A study guide to a minibinder on a CheW-like domain

The target is a CheW-like domain from Suttonella, a member of a protein family best known from bacterial chemotaxis signalling. Every structure and binding effect described here is computed by a model; none has been measured in an experiment.

Target sequence: MSADVQADASPFQTLLHYAEMSRERREMRVNHGDYTDGYLAFNVSDDYYLIGMTQVLEVATDVGNITPLPFSPNWLLGLTSHRSEVYSVVDFGRFLGKKSRPTTGRQQIKNFILLRDVGQGYILKVDHVYGIRSCEIGLLQSQYGWIDGHAHMEEKDWMRINLANLVADTAFVQSIQ

The starting design is a 63-residue minibinder with two strands followed by two helices.

Starting binder sequence: MEIVRVTFTVDGDDIELTIDMSPDAARDFLRALGDEFREEADRTGDPSFRQIYIGLKVLAQNL

Here is the predicted structure of the unmutated complex.
């Protein structure tokens, strides 16, 4: 009868309890620095990515009006504002040179990941967001300077994005300027 | 009525919720629950609350 606690408490109180337990266990695990805040897992086409939760501000299906920029590449959709902050909206599939749209009537509403790096906001439009994962990251040398690790989980290979390197990548920077 | 089972991770722990609601009602429930944790995350700065908020929001979006 492991569910009695759940039956007696509201879902809110149950999750508060887990958050407190997680904080206490984080303090207990400090000796190795094993503890991470986790990664947001998402995909574009058949490529699977992780980005650190410390950089994720929001996940949304709508980001409002996007103001296109002149002379921008097709992957830079433009600018939008969210809660008084300006974000550059990036179609991540187009940036990667892929078709990011599903081809069936099962298409989910558009998925956007709102990110912040050193005071600048970015929104990645992606295909699907799977949720938060906790996993060990193996070091990886990639042809992309903004991929700095990987994990194998759920029968897939996931590539960790280094956001600072992504937004500093020459292809990314030259298209904004 | 379908039983909605959802799983998400908080600080390395997988948490499963079983919700006896239609998908539309479960979606609304998960959004409302997530909004409560967003308020707590904003108030406290505790990363666990933000992970719960984002996790619940993604679960609602994926129903």
């Amino acid at each position: 009868m492991s569910a009695d606690v759940q039956a007696d408490a509201s879902p809110f109180q149950t999750l508060l309890h887990y958050a407190e337990m997680s904080r206490e266990r984080r303090e207990m695990r400090v000796n190795h620095g094993d503890y991470t805040d986790g990664y947001l897992a998402f995909n574009v086409s058949d490529d699977y990515y992780l980005i650190g939760m410390t950089q994720v501000l929001e996940v949304a299906t709508d980001v409002g009006n996007i103001t296109p920029l002149p002379f921008s590449p097709n992957w830079l959709l433009g600018l939008t504002s969210h809660r008084s902050e300006v974000y550059s909206v990036v179609d991540f599939g187009r940036f990667l040179g892929k078709k990011s749209r599903p081809t069936t009537g099962r298409q989910q509403i558009k998925n956007f990941i709102l990110l912040r790096d050193v005071g600048q906001g970015y929104i990645l439009k992606v295909d699907h967001v799977y949720g938060i994962r906790s996993c060990e990251i193996g070091l990886l040398q990639s042809q992309y300077g903004w991929i700095d690790g990987h994990a194998h989980m759920e029968e897939k290979d996931w590539m960790r994005i280094n956001l600072a390197n992504l937004v500093a990548d020459t292809a990314f920077v030259q298209s904004i300027q | 009525m379908e039983i909605v089972r959802v799983t998400f991770t908080v600080d390395g722990d997988d948490i499963e919720l079983t919700i006896d609601m239609s998908p539309d009602a479960a979606r609304d429930f998960l959004r409302a629950l997530g909004d409560e944790f967003r308020e707590e995350a904003d108030r406290t700065g505790d990363p666990s609350f933000r992970q719960i908020y984002i996790g619940l929001k993604v679960l609602a979006q994926n129903l």

In its modelled pose, the binder covers a greasy patch on the target's helices and reaches across to nearby strands. From strand 1 and strand 2, binder F8 and I15 rest on target L15. From helix 1, binder F29, L33 and F37 cover target P11, F12, L15 and L16. Helix 2 does the most varied work: F49 and I52 sit over target A19, I54 fills a pocket formed by target M53, V56 and I132, and V58 lies along target V59, V129 and G131. The side chains of binder R50 and N62 hydrogen-bond to the target's backbone at L57 and V129. Charged pairs ring the edge, among them binder D11 with target R26 and binder K57 with target E58.

How would binding to the target shift if the binder took on E40N, a substitution late in helix 1?

Result: It would probably not shift. Neither the parent's glutamate nor the new asparagine holds a steady contact with the target. Removing a charge here probably matters little because the side chain has no partner to lose. The parent is kept unchanged.

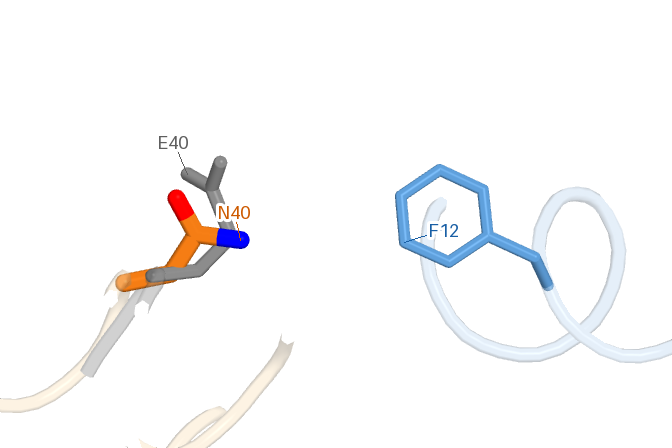
Close-up of E40N near target F12, with the old side chain gray, the new one orange and the target blue. Each close-up shows one of several predicted models, with close polar atoms joined by dashes; the text counts only contacts that most of the models share.

Estimate whether F8Y, in strand 1, improves, impairs, or maintains binding.

Result: Likely maintains. In the parent, binder F8 rests on target L15; in the variant, Y8 leans on target I132 instead. Nearby, binder D11 trades its salt bridge with target R26 for one with R29. Both side chains are large and aromatic, which may be why one greasy contact can stand in for the other. F8 stays in the parent.

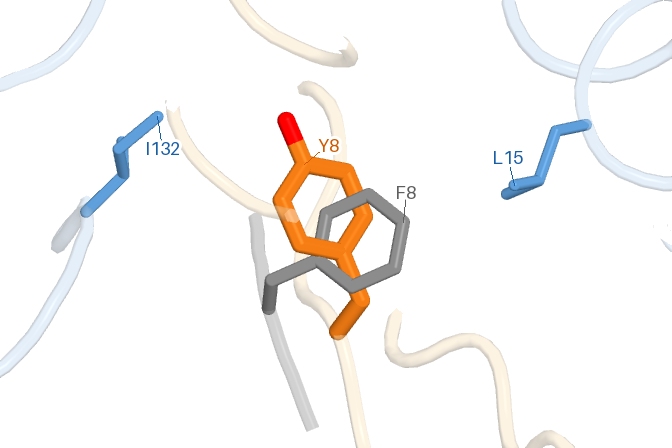
Close-up of F8Y with target L15 and I132.

Relative to the parent, is the variant with I54R and L56F, both in helix 2, a tighter or a looser binder of the target?

Result: Looser, by a wide predicted margin. Parent I54 is buried against target M53, V56 and I132, while L56 touches target L15. The model finds no reliable placement for the variant, so its new contacts can't be read. A charged arginine probably suits that greasy pocket poorly, but the two substitutions were never separated. Neither is kept.

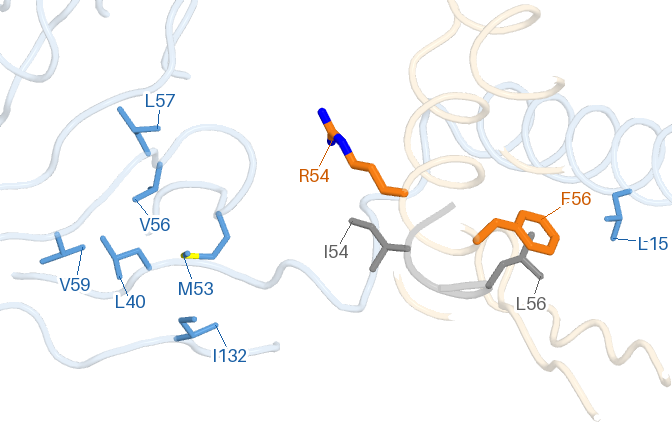
Close-up of I54R and L56F with target L15, L40, M53, V56, L57, V59 and I132.

Can you tell me whether P47A, at the start of helix 2, improves or worsens binding to the target?

Result: Neither; it looks neutral in the predictions. Proline and alanine alike only graze target R26. Both are small and uncharged, so little seems to be at stake in the exchange. The parent keeps P47.

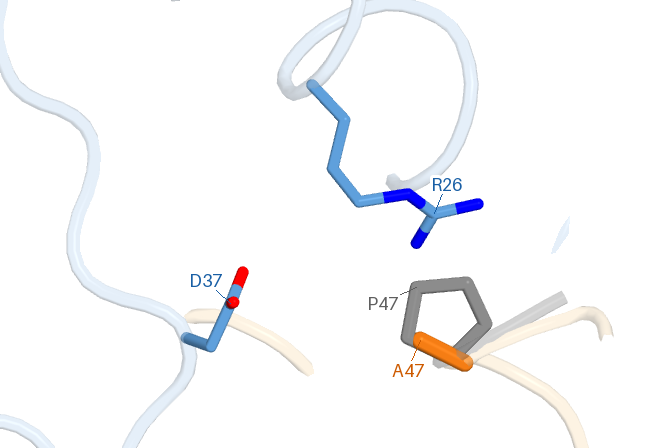
Close-up of P47A with target R26 and D37.

In the computational model, does the pair I54L and N62Y, both in helix 2, tighten or loosen the complex with the target?

Result: It loosens the complex greatly. Parent I54 fills the pocket lined by target M53, V56 and I132, and the N62 side chain hydrogen-bonds to the backbone of target V129. The variant again has no trustworthy pose. Tyrosine is much bulkier than asparagine and may not fit at position 62, yet the loss can't be assigned to either substitution. Both are dropped.

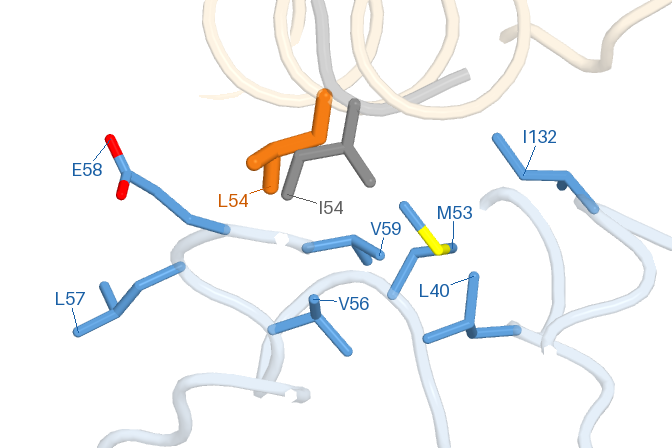
Close-up of I54L with target L40, M53, V56, L57, E58, V59 and I132.

Is the variant with S22P, in the loop before helix 1, and E40T, late in that helix, predicted to be the better binder here?

Result: Yes, predicted better. The contacts don't explain it: none of the old or new side chains holds a steady contact with the target. Proline is more rigid than serine and might steady the binder itself, but that is only an inference, and the pair was not split. Both substitutions are carried forward, so the parent now has P22 and T40.

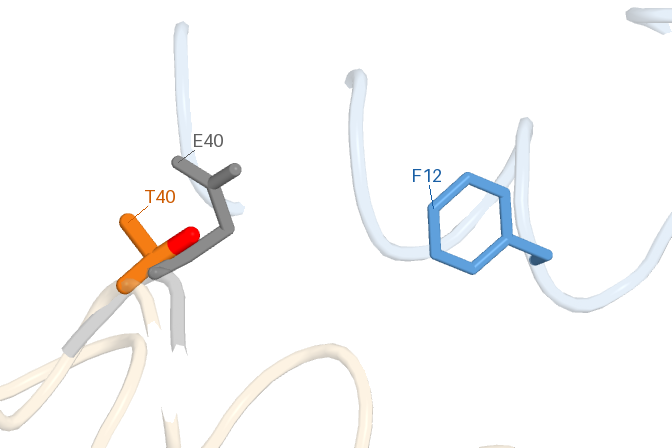
Close-up of E40T near target F12.

How would binding to the target shift if the binder took on Q61M, near the end of helix 2?

Result: It would probably strengthen. Parent Q61 touches only target T61, whereas M61 reaches target V59, T61 and N111. A salt bridge between binder D42 and target R83 disappears, but the variant still comes out ahead. The longer greasy side chain probably gains by covering more of the target's surface. M61 joins the parent.

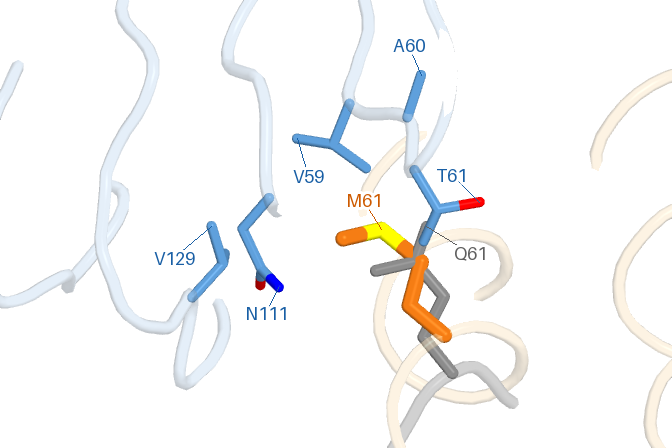
Close-up of Q61M with target V59, A60, T61, N111 and V129.

Estimate whether the pair T9M, in strand 1, and F37L, in helix 1, improves, impairs, or maintains binding.

Result: Likely maintains. Binder residue 9 shifts from target I132 to R133. L37 still covers target F12 and L15 but gives up L16. Elsewhere, binder R38 gains a salt bridge with target E58, while R50 and Y53 lose hydrogen bonds. Leucine is smaller than phenylalanine but still greasy, which may explain why most of the contact survives. Neither substitution is adopted.

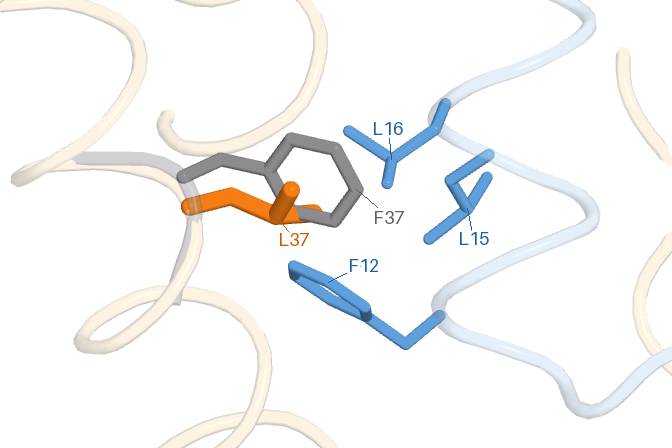
Close-up of F37L with target F12, L15 and L16.

Relative to the parent, is the variant with Y53L and V58D, both in helix 2, a tighter or a looser binder of the target?

Result: Looser, and far looser by prediction. Parent Y53 hydrogen-bonds to target E58 and lies against it; L53 merely brushes target L57. Parent V58 is snug against target V59, V129 and G131, where D58 makes only glancing contact. A charged aspartate probably pays a price beside those valines, though the share due to losing the tyrosine is unknown. The parent stands.

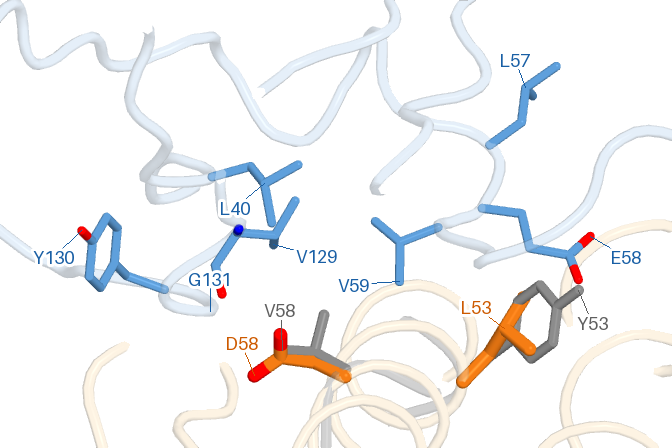
Close-up of V58D and Y53L with target L40, L57, E58, V59, V129, Y130 and G131.

Can you tell me whether L17K, in strand 2, together with N62E, in helix 2, improves or worsens binding to the target?

Result: It worsens it, by a large predicted amount. K17 picks up a hydrogen bond to the backbone of target A9, a spot where L17 had only grazed L15. Parent N62 bonds through its side chain to the backbone of target V129 and through its own backbone to target R106; E62 keeps neither. Binder V58 also comes away from target V59 and V129. The lost hydrogen bonds probably outweigh the new one, but the pair leaves the blame unsettled. The parent is unchanged.

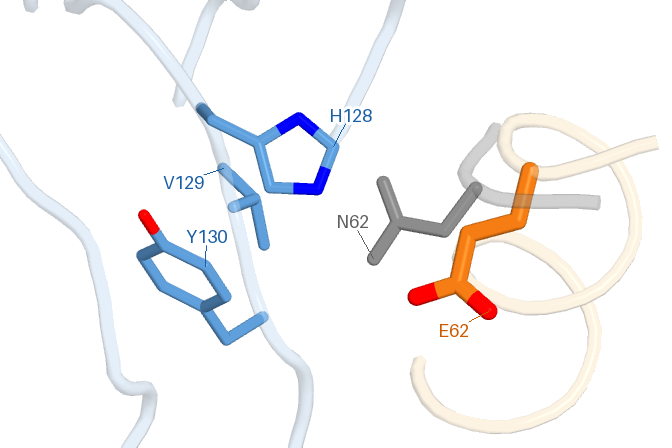
Close-up of N62E with target H128, V129 and Y130.

In the computational model, does the pair L33I and F37L, both in helix 1, tighten or loosen the complex with the target?

Result: It loosens the complex. I33 still covers target F12 and L15, as L33 does. L37, however, has no steady contact, whereas parent F37 covers target F12, L15 and L16. Binder D11 also loses its salt bridge with target R26. The lost greasy cover is a likely cause, but F37L was neutral alongside T9M, so the result seems to depend on the combination or on I33. Both are left out.

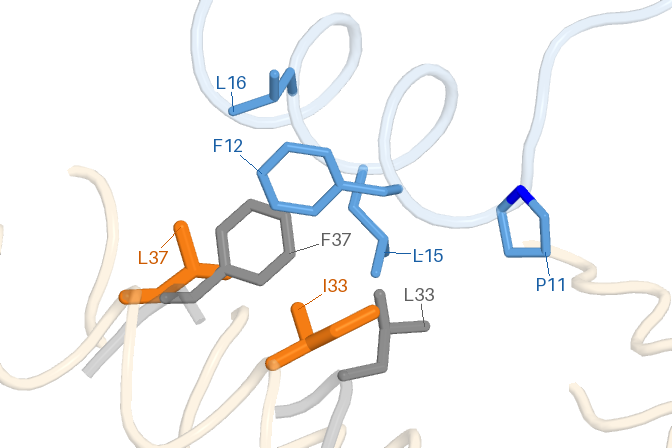
Close-up of L33I and F37L with target P11, F12, L15 and L16.

Is the variant with L33Y, in helix 1, and R50I, in helix 2, predicted to be the better binder here?

Result: No, predicted far worse. Parent L33 covers target F12 and L15, and the R50 side chain hydrogen-bonds to the backbone of target L57. The variant's pose is too uncertain to show what replaces these. Isoleucine can't make a side-chain hydrogen bond, so that loss is a plausible part of the story, but this pair alone can't say how large a part. The parent holds.

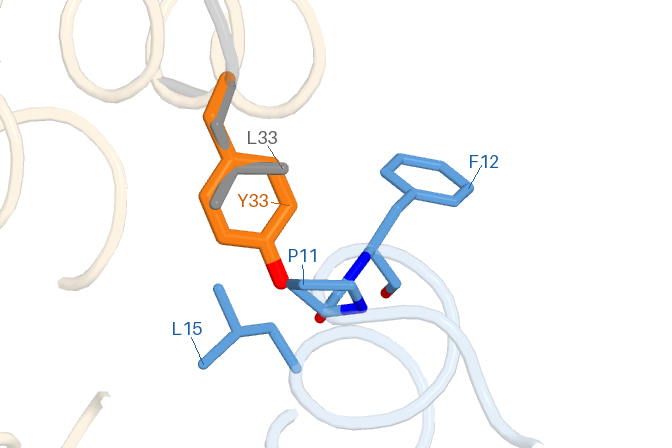
Close-up of L33Y, with the variant laid onto the earlier design's pose, and target P11, F12 and L15.

How would binding to the target shift if the binder took on R50I alone?

Result: It would probably weaken, and strongly. I50 ends up against target V129, the hydrogen bond to the backbone of L57 is gone, and the whole binder settles in a different pose. The likeliest reason is the loss of arginine's polar, charged group. This single substitution is enough for a large predicted loss, though what L33Y adds to the previous pair remains unknown. R50 stays.

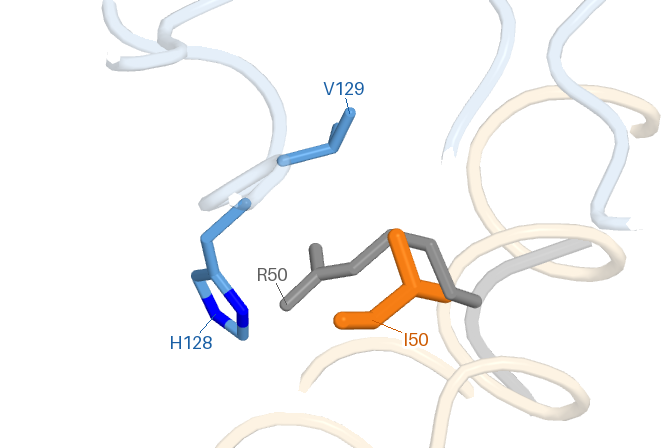
Close-up of R50I, with the old binder laid onto the new pose, and target H128 and V129.

Estimate whether Q51E, in helix 2, improves, impairs, or maintains binding.

Result: Likely impairs. E51 keeps the parent glutamine's contacts with target M53 and I132 and even gains a salt bridge with target R26. In exchange, binder D46 loses its own salt bridge with R26. The contacts don't fully explain the drop; placing a full negative charge beside greasy M53 and I132 may carry a cost. Q51 remains.

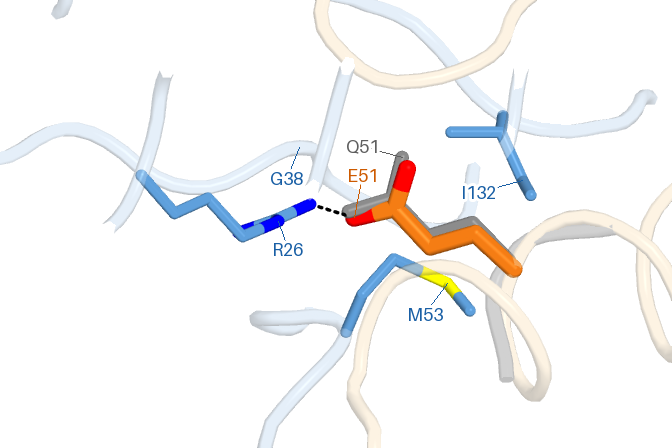
Close-up of Q51E with target R26, G38, M53 and I132.

Relative to the parent, is the R38E variant, changed in helix 1, a tighter or a looser binder of the target?

Result: Looser, by a large predicted margin. Parent R38 lies against target R83 despite their like charges, so an acid might look like an improvement. Instead the binder shifts to a different pose, in which E38 just grazes target I132. Reversing the charge evidently doesn't secure a pairing with R83 in the model, but the contacts don't show why the pose moves. R38 is retained.

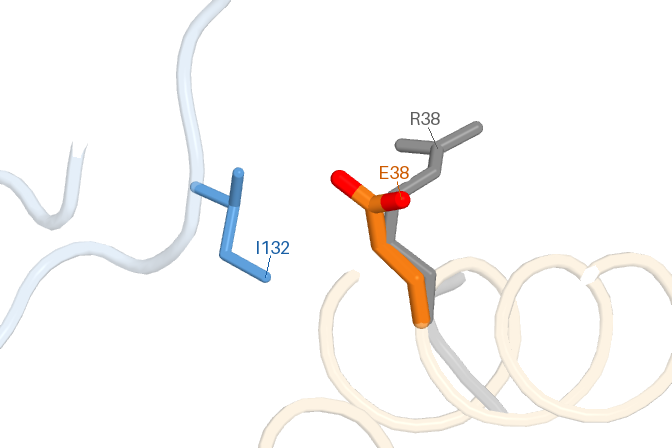
Close-up of R38E, with the old binder laid onto the new pose, and target I132.

Can you tell me whether D35E, in helix 1, together with I54V, in helix 2, improves or worsens binding to the target?

Result: It improves it, according to the model. D35 has no steady contact, while E35 forms a salt bridge with target R83. V54 keeps target M53, V56 and V59 but gives up E58 and I132. Binder Y53 also gains a hydrogen bond to R83. Glutamate's extra length probably helps it reach the arginine, though the benefit can't be divided between the two substitutions. Both are carried forward.

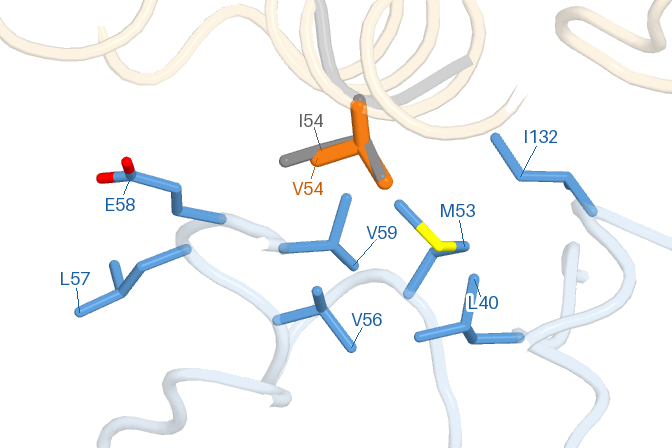
Close-up of I54V with target L40, M53, V56, L57, E58, V59 and I132.

This last variant is the best design overall. It carries S22P, D35E, E40T, I54V and Q61M, and is predicted to bind far better than the starting design, with a confidently modelled interface.

Final binder sequence: MEIVRVTFTVDGDDIELTIDMPPDAARDFLRALGEEFRETADRTGDPSFRQIYVGLKVLAMNL

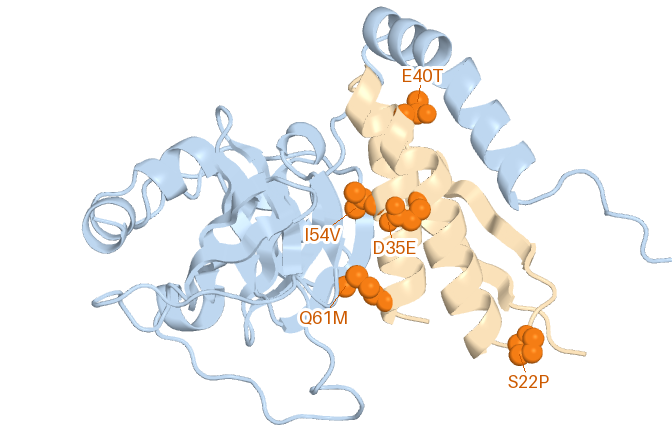
The whole final complex, target pale blue and binder pale orange, with the side chains that differ from the start shown as orange spheres.

What does this target want from a binder? The predictions favor greasy side chains over its helical patch of P11, F12, L15, L16 and A19, supplied by binder F8, I15, F29, L33, F37, F49 and I52. Position 8 accepts phenylalanine or tyrosine. Position 37 tolerates leucine in one pairing but not in another, so phenylalanine is the safer choice there.

Along helix 2, position 54 calls for a compact greasy residue: isoleucine and valine both serve, while arginine and leucine appear only in failed pairs. Methionine at 61 is favored over glutamine on direct evidence. Valine at 58, tyrosine at 53 and asparagine at 62 look worth keeping, though their replacements were tested only in pairs.

Polar positions need equal care. Arginine at 50, which hydrogen-bonds to the backbone of target L57, and arginine at 38 each cause a large predicted loss when replaced alone by isoleucine and glutamate respectively. Glutamine at 51 is preferred to glutamate. Glutamate at 35 can pair with target R83, a promising but unisolated gain. Positions 40 and 47 seem forgiving, and the benefit that came with P22 and T40 remains unexplained.

What to avoid, then, is giving up the hydrogen bond from position 50, adding acids at 51 or 38, and, more tentatively, putting charge at 54 or 58, where the target's surface is greasy.